User: One arginine on this target is ringed by side chains from two binder helices. The target is an Actinomycetes protein of the precorrin-2 dehydrogenase/sirohydrochlorin ferrochelatase family, or possibly one domain of it: MTASLVPISLRLTGRRVVVVGGGHVASRRTSSFLEAGAEVVVIAPELSAALAARVERREVAWVARPYQTGDLDGAWLVQTATADPVTDEAVARDAENARLWCLKGGDPEHASAWMPATGRVDDIVVSVNAGGDARRAATLRDALVTALESGELPLRHRTHHPGGKVALVGAGPGDPGLLTTR

The starting 92-residue minibinder is: GKKKKKKLLSDEDSQWYINNELDTLDDIFAQLAKDPDLSDEEFTEEFMSLFKEAMKILEAQGVSPEKREEFKEEFAQMAKDQKKKRKARKAR

Folding the sequences together gives this model.
Amino acid sequence: MTASLVPISLRLTGRRVVVVGGGHVASRRTSSFLEAGAEVVVIAPELSAALAARVERREVAWVARPYQTGDLDGAWLVQTATADPVTDEAVARDAENARLWCLKGGDPEHASAWMPATGRVDDIVVSVNAGGDARRAATLRDALVTALESGELPLRHRTHHPGGKVALVGAGPGDPGLLTTR
Amino acid sequence: GKKKKKKLLSDEDSQWYINNELDTLDDIFAQLAKDPDLSDEEFTEEFMSLFKEAMKILEAQGVSPEKREEFKEEFAQMAKDQKKKRKARKAR
């Protein structure tokens, strides 16, 4: 197996992230970016109730119309997840021309960036990309989270410790459903 | 299975786990939808398998019963949308 993805953690605090789409995928990704401190702009003619509530609370800027070329100016990252594949492809193409990383909801293997299967245990974040196999990545992520929760893996760290992150990329198949779990 | 009792998560923490599960499921369904050899029966079996696995994980992580019901509703809508997309693709 030779496919590779470079695992990185992005610092998005104060950085503009454009989300194209107003549905459930756009809403979930917007929540992730806001948790990271990003300045999120959502571009969509209509919003889910959850996104509309965030706009009312002034947590997110909303451009209430369909996507147009030029809408990515100033972005550090773009997420597209619309009901229209033509729009999603146009966003991905514009991002490529601007050398901007693009996440594509529901079609990550045709995007320039991939959000891995992610889990969390306390302040540890675990992320898995299993050669692009989403089902395998999810299974491994679940096994690792279970192992961390059960105490089967080391959690020891220094007493005067800043937070840390753990990322795994391309791992092989794990023990299903257990146990790590045993 | 696994062994520690875990108290229920807050609504905010429960929502984080639900969001990450749904994001992962979106990717899995996108890959299943592109498999030309997968029958309608096999596609449905994968939905049921993924649902059962996700429900077990969310429960084990301490996601509350109320939030797990919300996940069920989101999953059902996702499955309906994916079946519609699959039918439209096959009709072309």
């Amino acid at each position: 197996m030779t496919a590779s993805l470079v695992p990185i953690s992005l610092r998005l605090t104060g950085r503009r992230v454009v989300v194209v789409g107003g549905g459930h995928v756009a809403s979930r990704r917007t929540s992730s970016f806001l948790e990271a401190g990003a300045e999120v702009v959502v571009i969509a003619p209509e919003l889910s109730a959850a996104l509309a509530a965030r706009v009312e609370r002034r947590e997110v800027a909303w451009v209430a119309r369909p996507y147009q070329t030029g809408d990515l100016d100033g972005a550090w990252l773009v997420q597209t997840a619309t009901a229209d594949p033509v729009t999603d492809e146009a966003v991905a193409r514009d991002a490529e021309n601007a050398r901007l990383w693009c996440l594509k909801g529901g079609d990550p293997e045709h995007a320039s960036a991939w959000m891995p299967a992610t889990g969390r245990v306390d302040d540890i974040v675990v992320s898995v990309n299993a050669g692009g196999d989403a089902r395998r990545a999810a299974t491994l992520r679940d096994a690792l989270v279970t192992a961390l929760e059960s105490g089967e893996l080391p959690l020891r760290h220094r007493t005067h410790h800043p937070g840390g992150k753990v990322a795994l990329v391309g791992a092989g198949p794990g023990d299903p459903g257990l146990l790590t779990t045993r | 299975g696994k062994k520690k009792k875990k108290k229920l998560l807050s609504d905010e923490d429960s929502q984080w786990y639900i969001n990450n599960e749904l994001d992962t499921l979106d990717d899995i369904f996108a890959q299943l939808a592109k498999d030309p050899d997968l029958s309608d029966e096999e596609f449905t079996e994968e939905f049921m398998s993924l649902f059962k696995e996700a429900m077990k994980i969310l429960e084990a992580q301490g996601v509350s019963p109320e939030k797990r019901e919300e996940f069920k509703e989101e999953f059902a809508q996702m499955a309906k949308d994916q079946k519609k997309k699959r039918k439209a693709r096959k009709a072309r």

What surrounds that arginine?

Model: Target Arg135 meets Ile28 from the binder's first helix and Glu46, Ser49, Leu50 and Glu53 from its second. Nearby, binder Asp23 and Asp26 form salt bridges with target Arg28. All structures and outcomes here are computed, not measured.

User: What does Tyr17→Glu + Ser49→Glu do to the binder?

Model: It ranks far worse, and the model cannot place it reliably. Tyr17 grazes target Arg120 and Ser49 hydrogen-bonds to Arg135. Acids seem suited to arginines, so these contacts leave the drop unexplained.

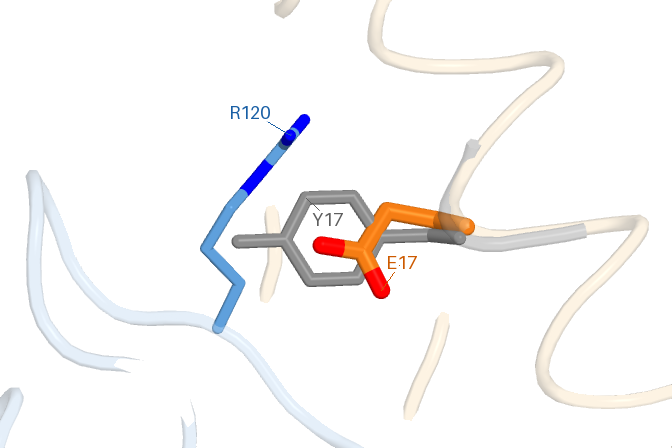
Tyr17→Glu by target Arg120, overlaid on the earlier pose, with the old side chain gray, the new orange and target residues blue. Here and below, any dashes link polar atoms that lie close in one sampled model; some don't hold up in repeat predictions, and the text doesn't count them.

User: And Lys2→Asn?

Model: The ranking is essentially unchanged. Neither side chain in this terminal loop keeps hold of the target, and the starting design remains the current lead.

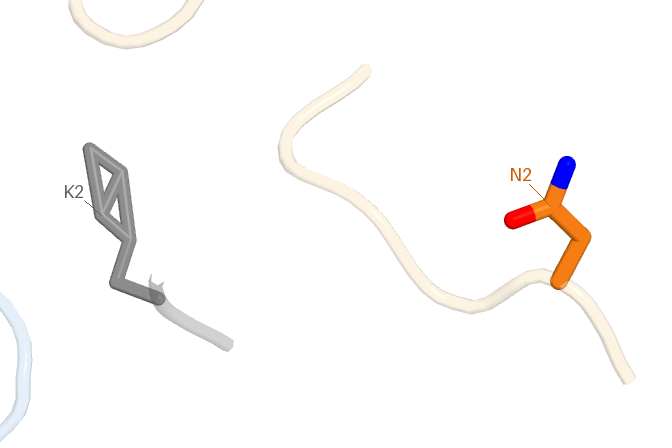
Lys2→Asn, with the old binder overlaid on the new pose and no target residue near enough to draw.

User: What about Asn20→Gln?

Model: This mutant ranks far better and becomes the current lead. Asn20, in the first helix, brushes target Thr118 and Arg141, and the longer glutamine also reaches Ser32. Binder Thr24 gains a hydrogen bond to Arg141, while Asp23 and Asp27 lose packing against target Arg29 and Pro108. The helix may sit better, though such light contacts hardly explain the size of the gain.

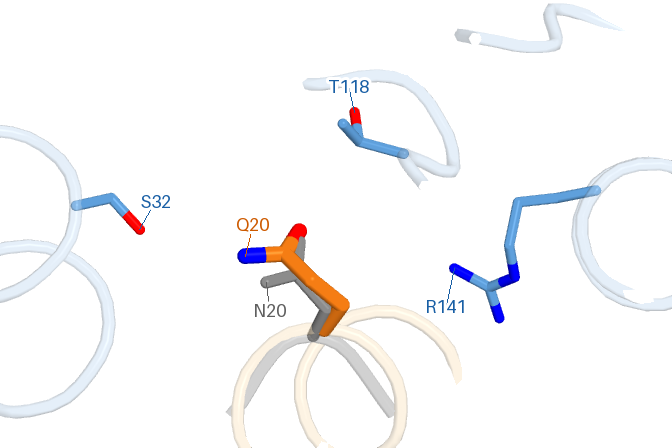
Asn20→Gln with target Ser32, Thr118 and Arg141.

User: How does Ile28→Leu fare?

Model: It is far less likely to bind, by the model, which finds no dependable arrangement. Ile28 nestles against target Ala134 and Arg135. Leucine is just as greasy but branches farther from the backbone, so shape probably matters here.

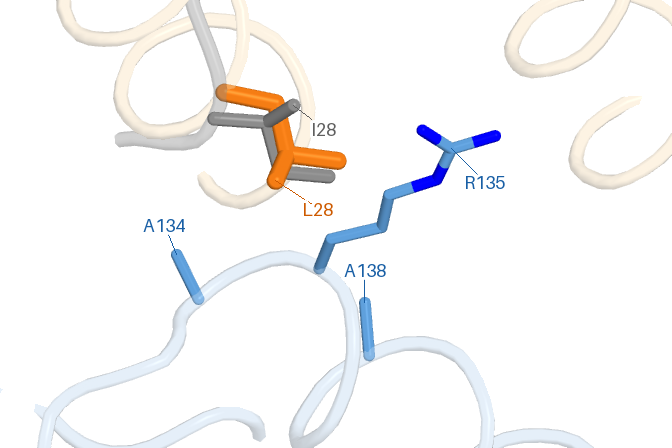
Ile28→Leu overlaid on the earlier pose, with target Ala134, Arg135 and Ala138.

User: And Gln31→Ala?

Model: A weaker binder is expected. Gln31 lies against target Glu109 and Ala134, hydrogen-bonding to Glu109 and to the backbone of Gly132 and Ala134. Alanine, short and without an amide, keeps none of this, and binder Asp27 also loses its hydrogen bond to target Trp114.

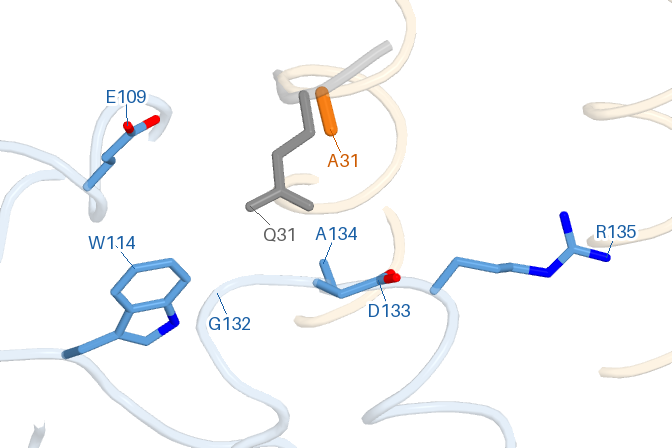
Gln31→Ala with target Glu109, Trp114 and Gly132 through Arg135.

User: What happens with Gln20→Tyr + Ile28→Gln?

Model: The pair ranks far worse, with no trustworthy pose. A bulky ring may crowd the target strand around Thr118, and a polar amide may suit Ala134 poorly. Either could be responsible.

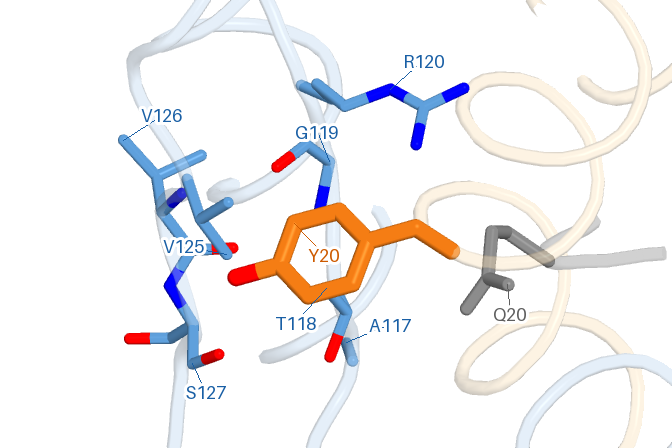
Gln20→Tyr overlaid on the earlier pose, with target Ala117 through Arg120 and Val125 through Ser127.

User: What about Glu21→Gln + Lys56→Ala?

Model: Together they are predicted to stabilize the complex, and this mutant becomes the current lead. Glu21 forms a salt bridge with target Arg141 but sits near the like charge of Asp142. Neutral Gln21 hydrogen-bonds to Asp142 instead, plausibly relieving repulsion. Position 56, in the second helix, stays off the target either way, but its contribution cannot be separated.

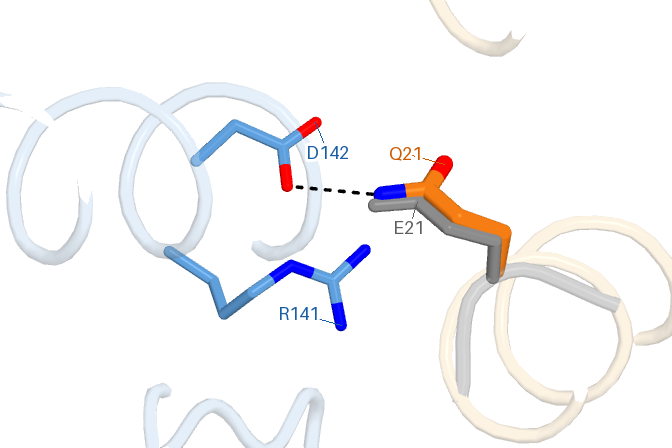
Glu21→Gln with target Arg141 and Asp142.

User: And Gln21→Asn?

Model: It ranks worse. The hydrogen bond to target Asp142 disappears and Asn21 only skims Arg141, suggesting the amide is now too short. Binder Asp13 gains a salt bridge to target Arg120, apparently without compensating.

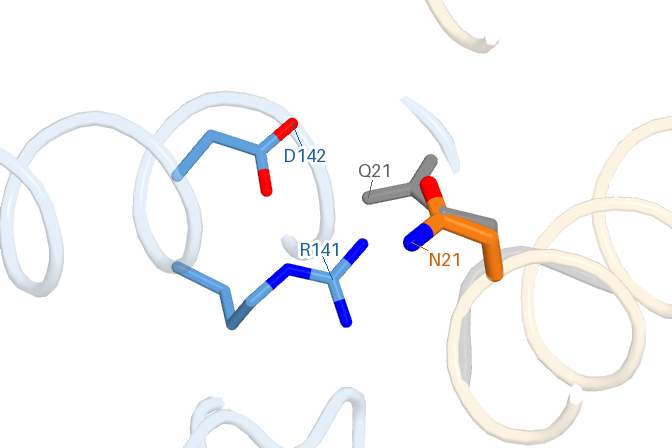
Gln21→Asn with target Arg141 and Asp142.

User: How about Asp27→Glu + Ala30→Asn?

Model: The model makes this one less likely to bind. Glu27 rests against target Ala134 instead of hydrogen-bonding to Trp114, while position 30 still touches Gly106. Binder Asp13 and Lys34 gain contacts, but Tyr17, Gln31 and Glu46 lose polar links to target Arg120, Glu109 and Arg135. The larger side chains may shift the binder.

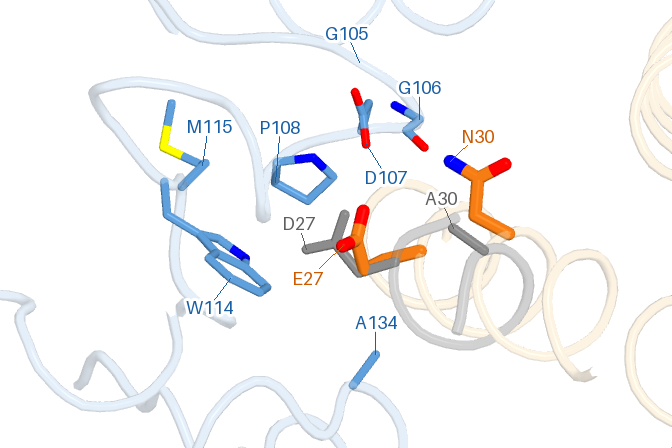
Asp27→Glu + Ala30→Asn with target Gly105 through Pro108, Trp114, Met115 and Ala134.

User: What does Tyr17→Gln + Ile57→Leu do?

Model: It ranks about level, so the current lead stays. Gln17 gives up tyrosine's hydrogen bond to the backbone of target Arg120, and Leu57 leans on Asp142 as isoleucine does. Both positions seem to have some latitude.

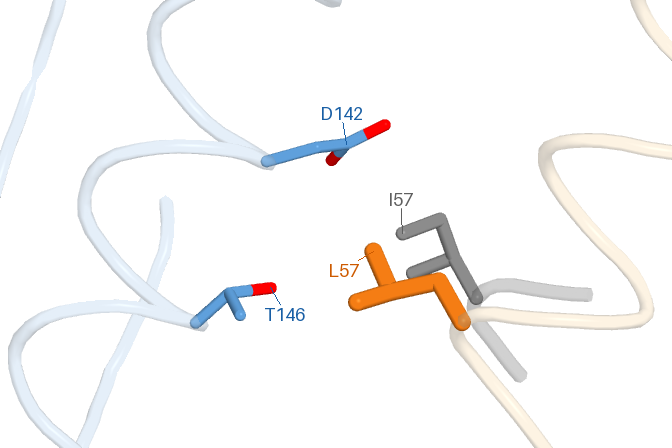
Ile57→Leu with target Asp142 and Thr146.

User: And Leu22→Pro + Gln61→Arg?

Model: A much weaker binder is predicted, with no settled placement. Leu22 lies against target Arg28, while Gln61 just reaches Val145 and Glu149. Proline lacks the backbone hydrogen a helix needs, making it the likelier cause, though neither replacement is tested alone.

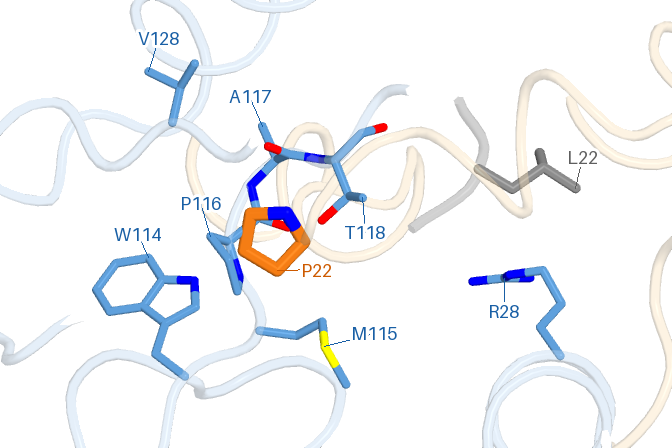
Leu22→Pro overlaid on the earlier pose, with target Arg28, Trp114 through Thr118, and Val128.

User: What about Asn19→Gly + Gln21→Lys?

Model: These are predicted to destabilize the complex. Glycine loses most of Asn19's contact with target Arg28 and may loosen the helix. Lys21 forms a salt bridge with Asp142 but approaches positive Arg141, mirroring glutamate's conflict. Binder Ser49 also loses its hydrogen bond to Arg135.

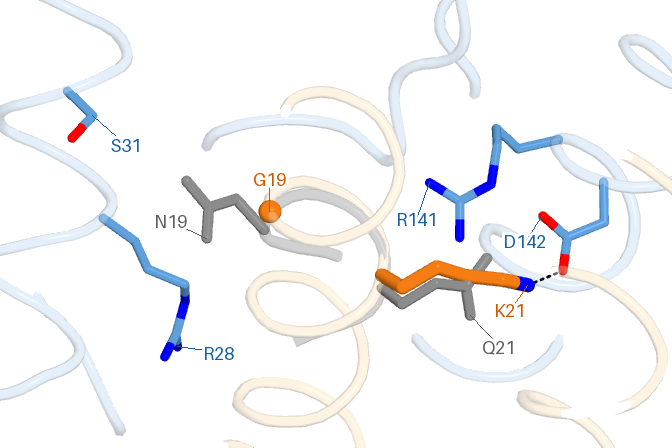
Asn19→Gly + Gln21→Lys with target Arg28, Ser31, Arg141 and Asp142.

User: And Tyr17→Gln + Asp23→Arg?

Model: The mutant ranks far worse and docks differently. Asp23's salt bridges to target Arg28 and Arg29 give way to an arginine near the like charge of Arg29, touching Ala117, Ala134 and Ala138. Gln17 moves to make backbone hydrogen bonds with Ala134 and Arg135. Since Gln17 is tolerated alongside Leu57, the charge reversal is the likelier cause.

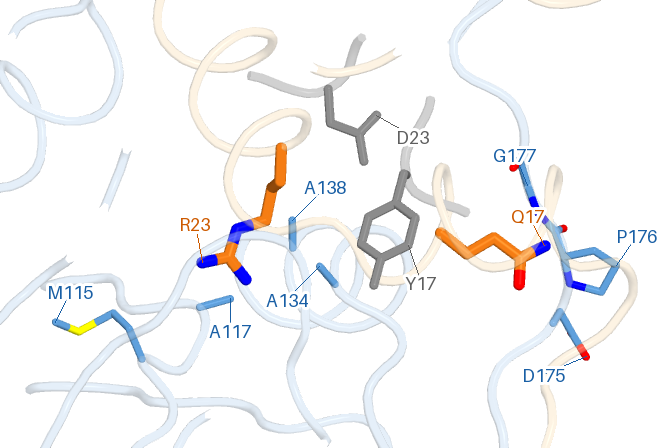
Tyr17→Gln + Asp23→Arg, with the old binder overlaid on the new pose, near target Met115, Ala117, Ala134, Ala138 and Asp175 through Gly177.

User: How does Asp27→Asn + Gln31→Tyr fare?

Model: Binding is expected to be much weaker. Asn27 touches target Pro108 instead of hydrogen-bonding to Trp114, and Tyr31 keeps none of glutamine's contacts with Glu109, Gly132 and Ala134. The ring probably cannot fit where the slim amide does, though Asn27 may share the blame.

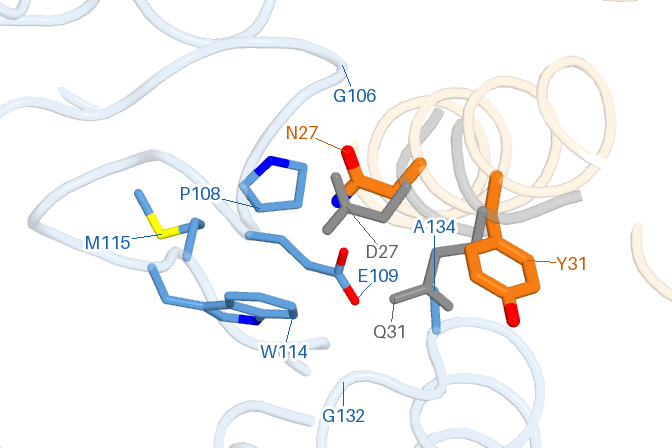
Asp27→Asn + Gln31→Tyr with target Gly106, Pro108, Glu109, Trp114, Met115, Gly132 and Ala134.

User: What about Trp16→Ser + Thr24→Pro?

Model: This ranks worse. Trp16 covers target Thr118 through Arg120 and hydrogen-bonds to Glu35, all of which serine forfeits. Pro24 still touches Ala138 but loses Ala117 and the hydrogen bond to Arg141, and may strain the helix. New contacts from binder Tyr17 and Gln20 do not appear to make up for it.

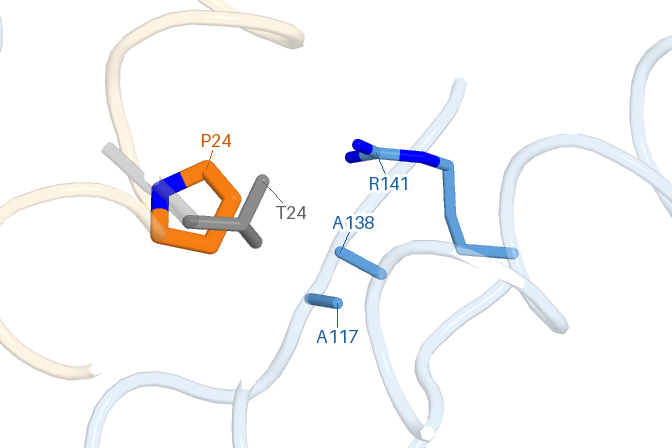
Thr24→Pro with target Ala117, Ala138 and Arg141.

User: And Asp23→Glu?

Model: The ranking barely moves, and the current lead stands. Glu23 keeps the salt bridge to target Arg29, only rests against Arg28, and adds a hydrogen bond to Ser32. Binder Asn19 gains hydrogen bonds while Trp16, Asp27 and Gln31 lose some, so the trade seems even.

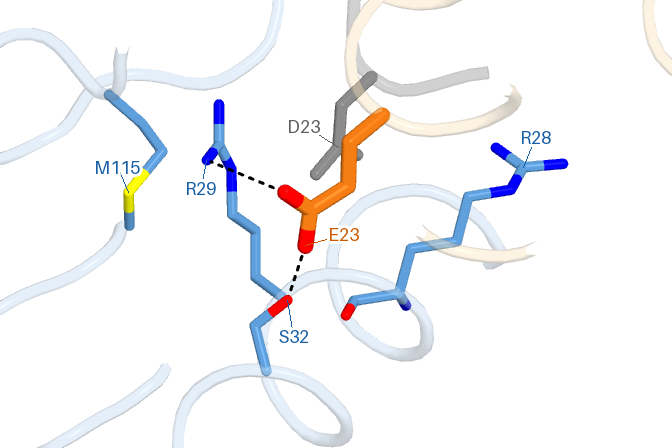
Asp23→Glu with target Arg28, Arg29, Ser32 and Met115.

User: What does Trp16→Phe + Leu50→Val do?

Model: By the model, binding becomes less likely. Phenylalanine still meets target Arg120 but loses Thr118 and Gly119, and has no ring nitrogen to hydrogen-bond to Glu35. Val50 still touches Arg135, though it is smaller and less suited to a helix. Either change may contribute.

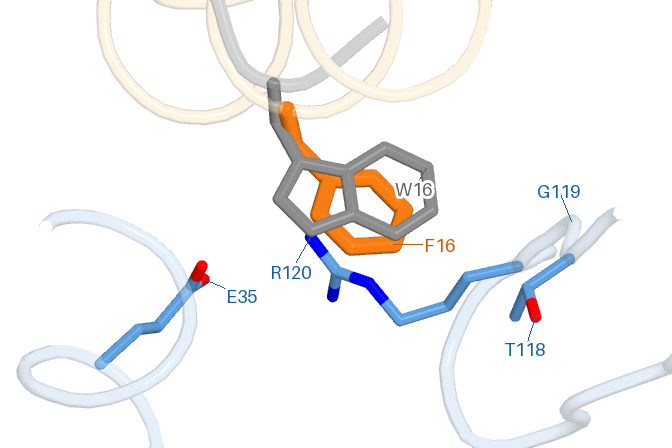
Trp16→Phe with target Glu35, Thr118, Gly119 and Arg120.

User: Which design is best overall?

Model: The one carrying Asn20→Gln + Glu21→Gln + Lys56→Ala, which ranks far better than the start and has a confidently predicted interface: GKKKKKKLLSDEDSQWYINQQLDTLDDIFAQLAKDPDLSDEEFTEEFMSLFKEAMAILEAQGVSPEKREEFKEEFAQMAKDQKKKRKARKAR

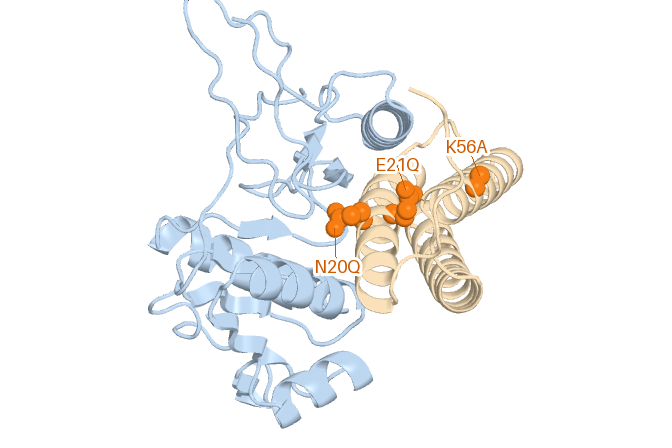
The final complex, with the target pale blue, the binder pale orange and side chains that differ from the start as orange spheres.

User: What does this target want from a binder?

Model: The predictions favor a first helix with isoleucine at 28 against target Ala134 and Arg135, and glutamine at 31 reaching the backbone there. They favor glutamine at 20, a long neutral amide at 21 beside Arg141 and Asp142, and either acid at 23 facing Arg28 and Arg29. Binder Trp16, Thr24 and Asp27 look worth keeping, though they are changed only in pairs. In the second helix, Glu46, Ser49, Leu50 and Glu53 enclose Arg135.

The predictions discourage leucine at 28, alanine at 31 and asparagine at 21. Less certainly, they argue against either charge at 21, a positive charge at 23, aromatic rings at 20 or 31, and proline or glycine within the first helix.